# Mutating a nanobody against the minor tail protein

The target is the minor tail protein, or possibly one domain of it: MASTNADRIAIAEFMAGRGNKITPHNGDPGTTGASRIGTLEGNTTWGAGSVAGTVATVVGSAVPFSIPANTTVSHYGMWNGSTFLRGYPMDNPITVGAAATSVDITPTVKYNAA

The starting nanobody, numbered sequentially along its chain, is: EVQLVESGGGLVQAGGSLRLSCAASGFTISSAFMDWYRQAPGKQRVVVASIFLDDITEYSNSVKGRFTISRDNAKNTVYLQMNSLKPEDTAVYYCAAYKRTGSPPKFETYWGQGTQVTVSS

Folding the sequences together gives this model.
Amino acid sequence: MASTNADRIAIAEFMAGRGNKITPHNGDPGTTGASRIGTLEGNTTWGAGSVAGTVATVVGSAVPFSIPANTTVSHYGMWNGSTFLRGYPMDNPITVGAAATSVDITPTVKYNAA
Amino acid sequence: EVQLVESGGGLVQAGGSLRLSCAASGFTISSAFMDWYRQAPGKQRVVVASIFLDDITEYSNSVKGRFTISRDNAKNTVYLQMNSLKPEDTAVYYCAAYKRTGSPPKFETYWGQGTQVTVSS
């Protein structure tokens, strides 16, 4: 079912706008928000949606996290308060070395009605 | 005043069906995005079905093929038809509406009070 670019943007913006809490994860969050790294969380501010081809994208502001030593950030979770919405894989997972390190997560929501 | 009122919950045997209703007042559902969520005991609230503009729908994998979200704009009501119910579908079911309040995108979330669905073996 093809949609106009305005509809693609509206859907992507809705998906992003359901919530703005972001959590780092060391595994797939599944459907429940599993594999959180401690209790780390932060809020993003979503930007306006844009379209390239058939893909609408909404990018949120970067959220910094102090990730413990020897910890991999492979995924992030998106929440509306305490309600888990969905998980996303990191484009480039990062493994923190021997010292705790600040890792930024720039959350991105995409919608493709192809 | 915006209100969402769920109804249609109850006790049903496994394999049975229920239809939940979410009656909206204080806004027009055709101008909003609508979700059904559920919260099982001891679990986090999770989305199970979504209906977007142009009646595009999405479902969680756990309910896909069994649940159908729909809406009746004339009655300002969203429905969740739940078929082939399983004990793991036992939860409080909530409808949610999202109205856009700004640019960049920001949404105000409205919640109903929830309706209990209990599926027995």

Every structure and every effect on binding described here comes from computation, with no experiment behind it.

1. D35W, in the binder's CDR1, is a poorer predicted binder than the starting design. The mutation replaces a small, negatively charged side chain with the bulkiest aromatic one. Neither version can be placed reliably on the target, so there are no contacts to explain the difference. The starting design remains the reference, the best design so far, on which the next mutant is built.

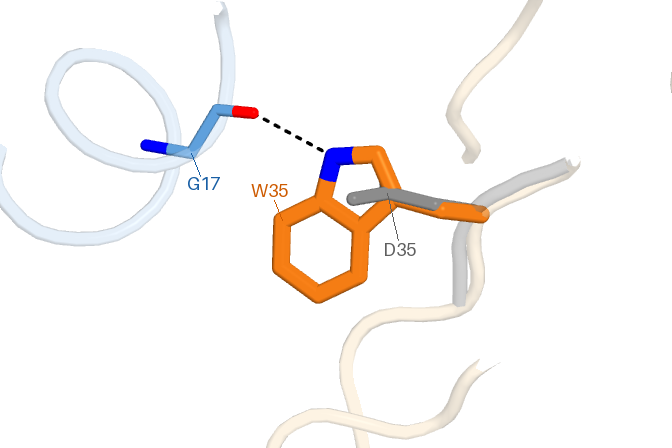
D35W near target G17, with the earlier binder laid onto the new pose, the old side chain in gray, the new one in orange and the target in blue. These views use one predicted model apiece and draw its polar contacts as dashes; the text goes by what most predictions agree on, which may be fewer bonds.

2. T109D, in CDR3, comes out far ahead in the prediction and becomes the reference. With threonine here, the model finds no dependable binding position. With aspartate, the nanobody settles onto the target, and D109 forms a hydrogen bond to target N80. A carboxylate is a good acceptor for an asparagine amide, so this pairing may help anchor the loop, although it need not account for the whole gain.

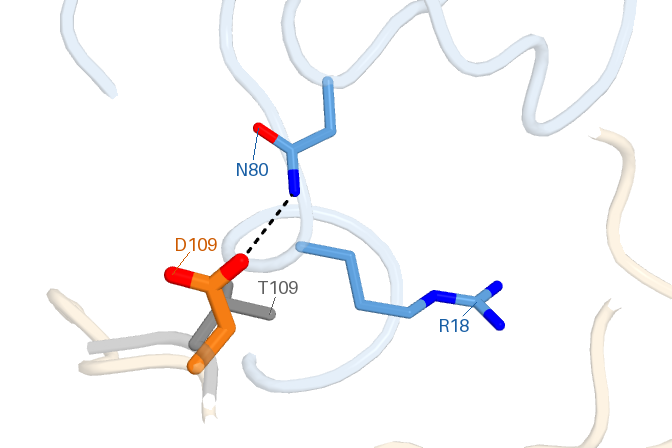
T109D, shown with target residues R18 and N80.

3. With P105V, also in CDR3, predicted affinity rises, and the mutation is kept. Proline rests against target E13, whereas valine also reaches target A16 and W46. The neighboring binder residue, P104, gains a contact with target A48. Valine's branched hydrocarbon plausibly suits this largely nonpolar patch, and releasing proline's backbone constraint may let the loop lie closer to it.

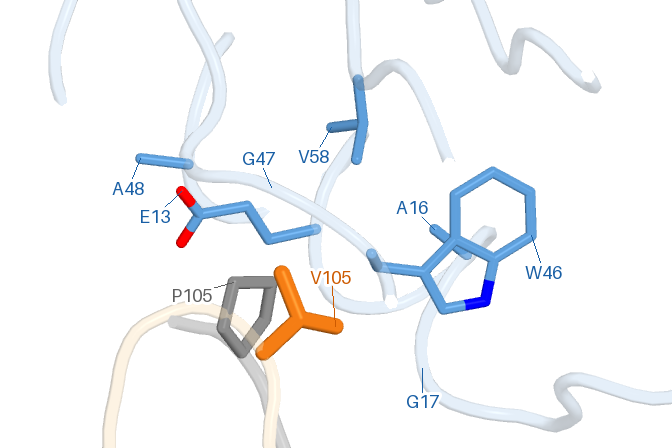
P105V among target residues E13, A16, W46, G47 and A48.

4. V105Q, at the same CDR3 position, is predicted to be very harmful. Valine's packing against target E13, A16 and W46 gives way to a complex with no well-defined arrangement. Glutamine is longer, more flexible and polar, and burying its amide without hydrogen-bond partners would be costly, which is one likely reason. V105 stays.

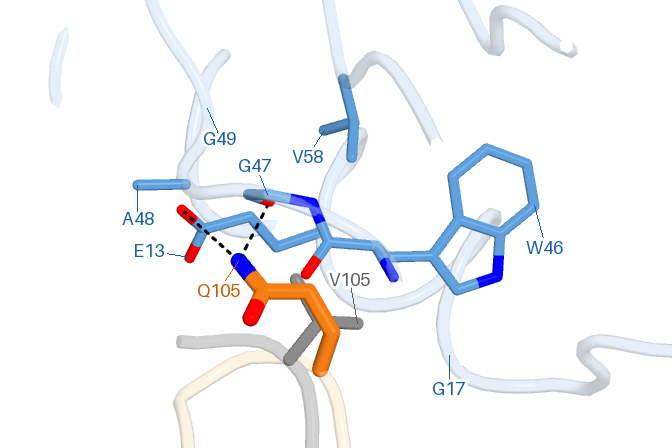
V105Q, with target E13, G17, W46 and V58 among the residues drawn.

5. I56Y, in CDR2, comes out behind in the prediction and is dropped. Isoleucine lies against target Y111, and tyrosine keeps that contact while extending to target I11. The contacts alone do not explain the loss. Touching more of the target does not guarantee a better fit, since a larger side chain can bring costs in strain or in shedding water.

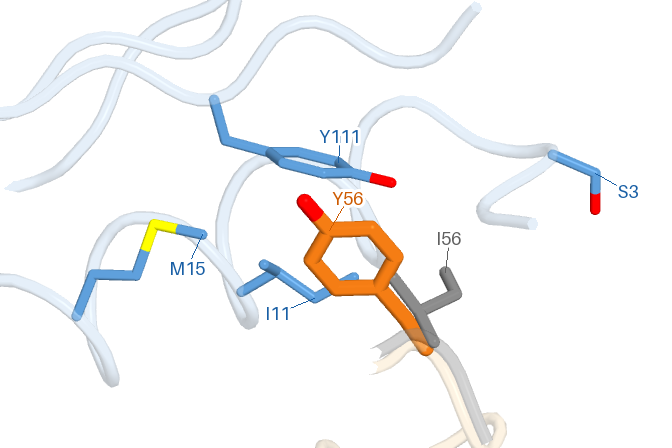
I56Y beside target residues S3, I11, M15 and Y111.

6. Y98M, in CDR3, is predicted to destabilize the complex greatly, so the reference keeps Y98. The tyrosine sits against target F14 and R18, while the methionine mutant cannot be docked with confidence. A flat aromatic ring can pair well with both a phenyl group and arginine's guanidinium. Methionine is hydrophobic but lacks that rigid face, which suggests that hydrophobicity alone is insufficient here.

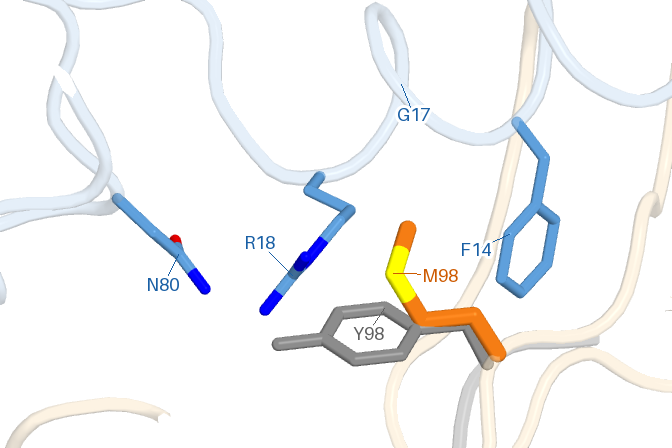
Y98M, shown with target F14, G17, R18 and N80.

7. Predicted affinity falls with S50D, in CDR2. Serine's hydrogen bond to target R18 becomes a salt bridge, and elsewhere binder V105 loses touch with target A16. A new charge pair looks attractive, but a carboxylate must give up tightly held water to enter an interface. That cost, or the disturbed CDR3 packing, may outweigh the attraction. Serine is retained.

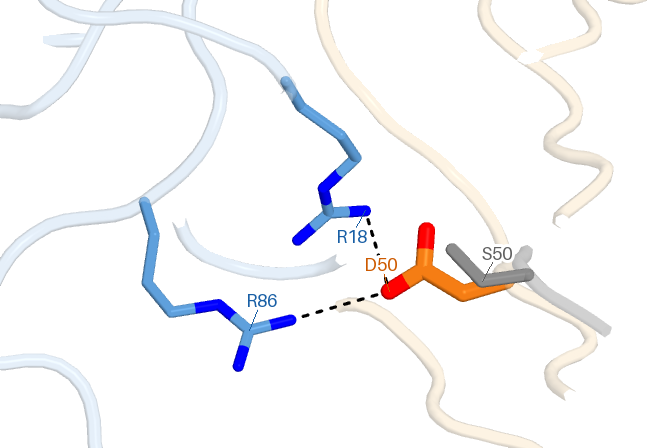
S50D with the target arginines R18 and R86.

8. F33Y, in CDR1, is a poorer predicted binder and is set aside. Both rings contact target F14, but in the mutant, binder P104 separates from target G47 and A48, and binder V105 from target A16. The added hydroxyl makes the side chain longer and more polar, and accommodating it may shift the nanobody enough to loosen another loop.

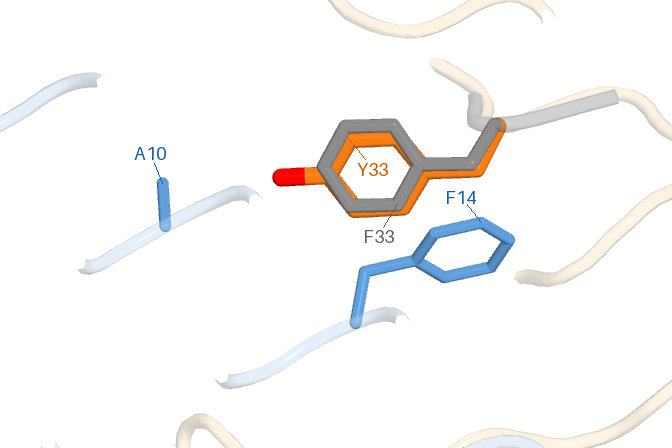
F33Y next to target residues A10 and F14.

9. F33L, at the same CDR1 site, is a better predicted binder and becomes the reference. Leucine preserves the contact with target F14 and adds one with target R18. The binder's framework pays a price: Q44 leaves target W79, V47 leaves target L85, and R45 loses its backbone hydrogen bond with target F84. A compact nonpolar side chain apparently fits the target helix well enough to offset those losses.

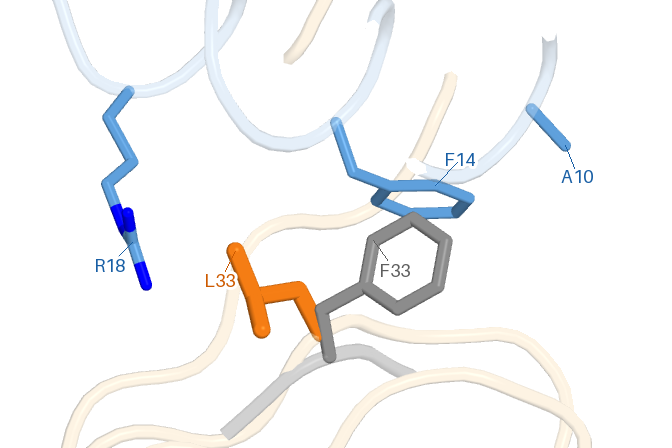
F33L, shown with target A10, F14 and R18.

10. F52M, in CDR2, is predicted to be harmful. Phenylalanine spans target I11, F14 and M15, a hydrophobic face of the helix, whereas methionine holds on to I11 alone. The broad ring probably covers neighboring helical turns in a way that a slender, flexible chain does not. F52 remains in the reference.

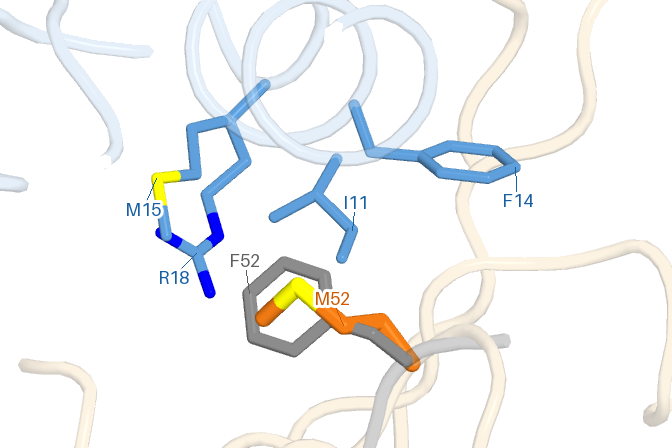
F52M facing target residues I11, F14, M15 and R18.

11. Y98E, in CDR3, comes out far behind in the prediction and is discarded. In the current reference, tyrosine leans on target R18. Glutamate might seem a natural partner for that arginine, yet the mutant has no trustworthy placement on the target. Together with the methionine result, this suggests that the aromatic ring matters and that an opposite charge cannot replace it.

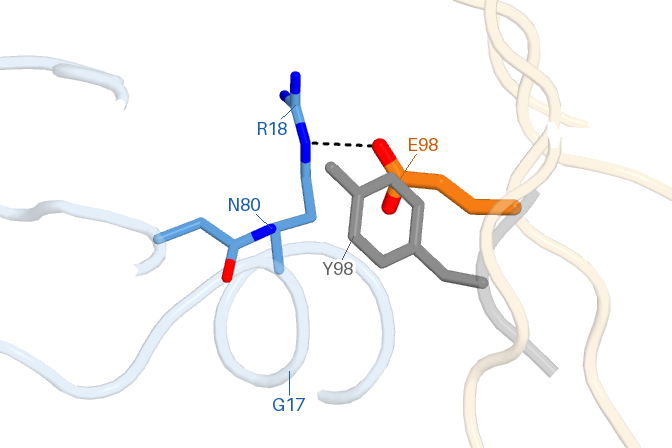
Y98E near target G17, R18 and N80.

12. D109H, in CDR3, is predicted to destabilize the complex, and D109 is kept. Like aspartate, histidine hydrogen-bonds to target N80. It also bonds to the backbone of target G17 and presses against target R18, while binder L53 loses contact with target D7. The richer local contacts do not account for the decline. One possibility is that a negative charge near R18 is worth more than they are.

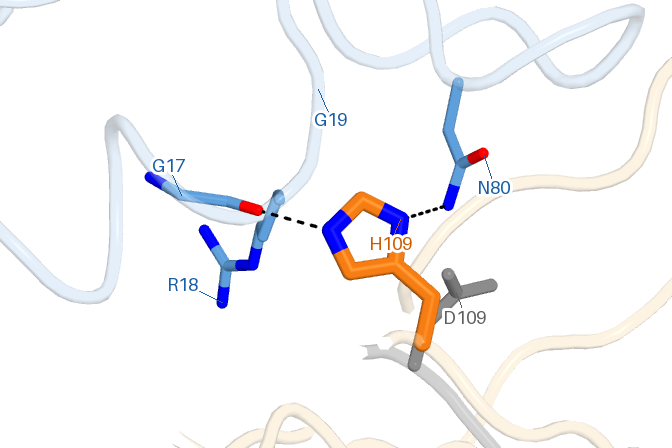
D109H with target residues G17, R18, G19 and N80.

13. With F107W, in CDR3, predicted affinity falls sharply. Phenylalanine nestles against target E13, F14 and G17, but with tryptophan the binding arrangement becomes uncertain. Because glycine has no side chain, it can leave a shallow hollow on a helix. That space may accept a phenyl ring and be too tight for the larger indole. The reference is unchanged.

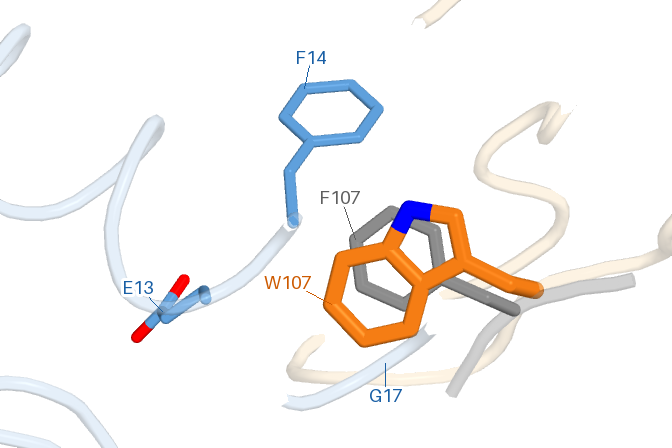
F107W beside target E13, F14 and G17.

14. L53M, in CDR2, is predicted to be harmless, finishing about level with the reference. Leucine contacts target D7, A10, I11 and F14. Methionine keeps all but D7, and binder Q44 regains its contact with target W79. This site seems to tolerate another nonpolar side chain of similar size, but with no clear advantage the mutation is not carried forward.

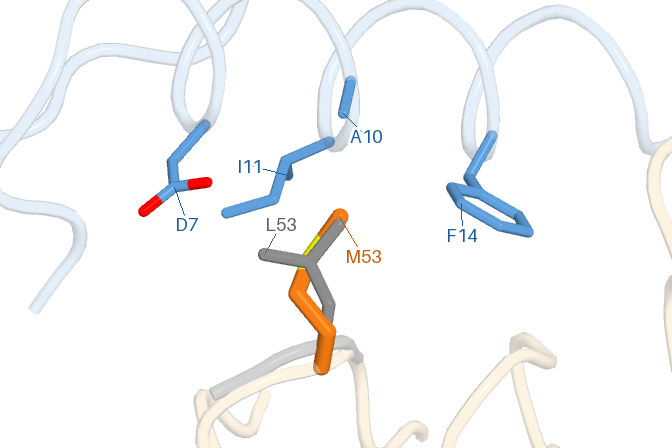
L53M along target residues D7, A10, I11 and F14.

15. A32E, in CDR1, is a much poorer predicted binder, so alanine stays. Either side chain only grazes target F14, and the mutant even recovers the contact between binder Q44 and target W79, so the contacts leave the large drop unexplained. A charged group may be unwelcome at the edge of a hydrophobic patch, or the larger side chain may disturb the loop.

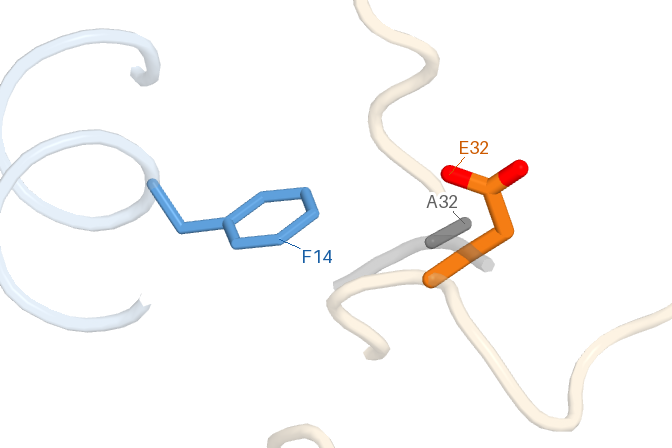
A32E, shown with target residue F14.

16. L33D, in CDR1, is predicted to be severely harmful. Leucine fits against target F14 and R18, whereas the aspartate mutant finds no settled position. Although aspartate could in principle pair with the arginine, it removes nonpolar surface and puts a charge beside F14. The variants at this position together point to a preference for compact hydrocarbon, and L33 is retained.

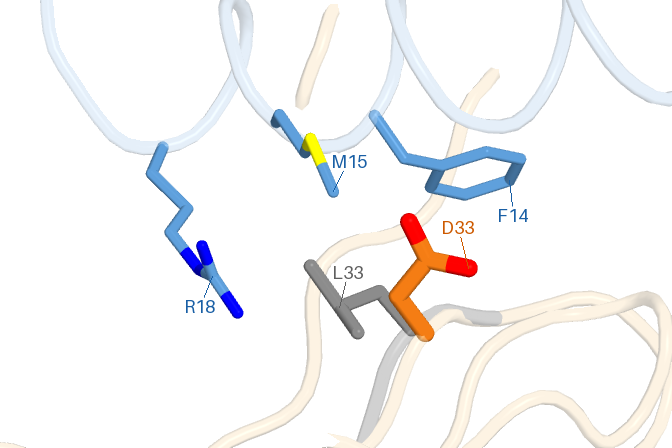
L33D, with the mutant laid onto the earlier design's pose, near target F14, M15 and R18.

17. P104E, in CDR3, comes out behind in the prediction and is not adopted. Proline lies against G47 and A48 in a target loop, while glutamate makes no lasting contact with the target. These small residues offer no positive charge to attract it, so it probably turns toward water. Losing proline's rigidity may also loosen the binder's loop.

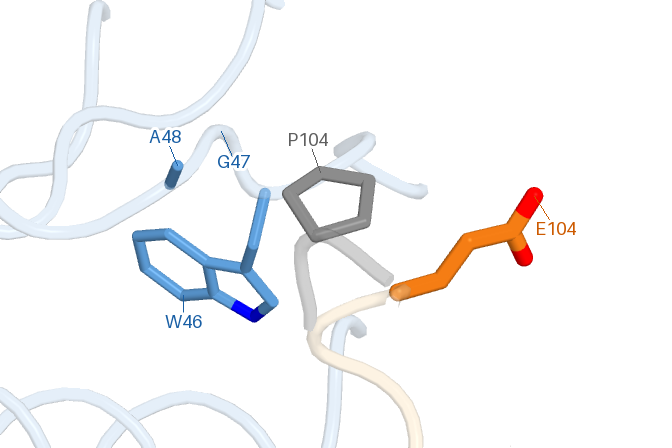
P104E next to target W46, G47 and A48.

18. Y98F, in CDR3, is predicted to stabilize the complex and becomes the reference. Phenylalanine rests on target R18 as tyrosine does, and the gains appear in the binder's framework. R45 recovers its backbone hydrogen bond with target F84, V46 packs against that same residue, and V47 returns to target L85. Keeping the ring while removing its hydroxyl may let the framework sit closer to this target strand.

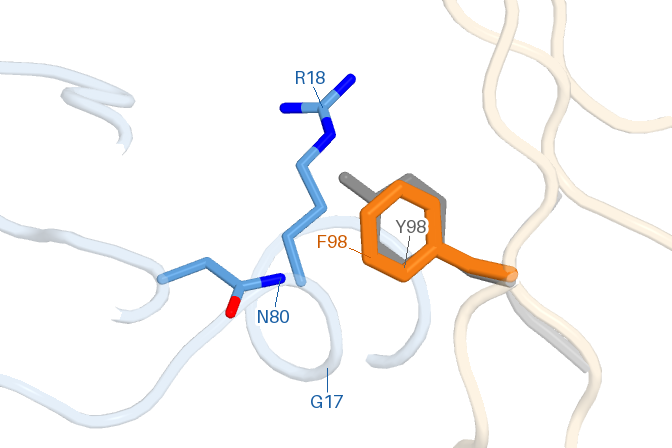
Y98F, shown with target G17, R18 and N80.

The best design overall carries F33L, Y98F, P105V and T109D. It is a far better predicted binder than the start and has a confidently modelled interface. Its sequence is: EVQLVESGGGLVQAGGSLRLSCAASGFTISSALMDWYRQAPGKQRVVVASIFLDDITEYSNSVKGRFTISRDNAKNTVYLQMNSLKPEDTAVYYCAAFKRTGSPVKFEDYWGQGTQVTVSS

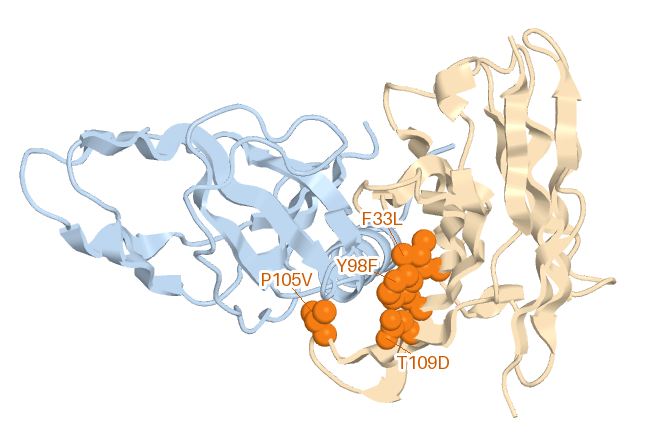
The whole final complex, with the target in pale blue, the binder in pale orange and the side chains that differ from the start as orange spheres.

The predictions favor a binder that covers the target helix from D7 to R18 with well-fitted nonpolar side chains. Binder L33, F52, L53 and F107 gather around target F14, and binder F98 lies against target R18. Among the residues tried, leucine does best at position 33 and phenylalanine at 52, 98 and 107, while 53 accepts leucine or methionine. Nearby, binder P104 and V105 suit the target loop from W46 to A48, and binder I56 suits target Y111.

Polar contacts complete the modelled interface. Aspartate is favored at binder position 109, where it hydrogen-bonds to target N80. Target R18 takes a salt bridge from binder D35 and a hydrogen bond from binder S50, while binder E58 and R100 pair with target R86 and E13, respectively. The binder's framework residues Y37 and Q44 through V47 meet the target strands at W79 and T83 through L85. No mutant tests those framework positions, E58 or R100, so their individual importance is unknown.

The predictions disfavor new negative charges at binder positions 32, 33, 50, 98 and 104, even where a target arginine is close. They also disfavor glutamine at 105, methionine in place of the rings at 52 and 98, tryptophan at 35 or 107, and tyrosine at 33 or 56. What they favor is a close fit of nonpolar side chains along the helix, supported by a few well-placed polar groups.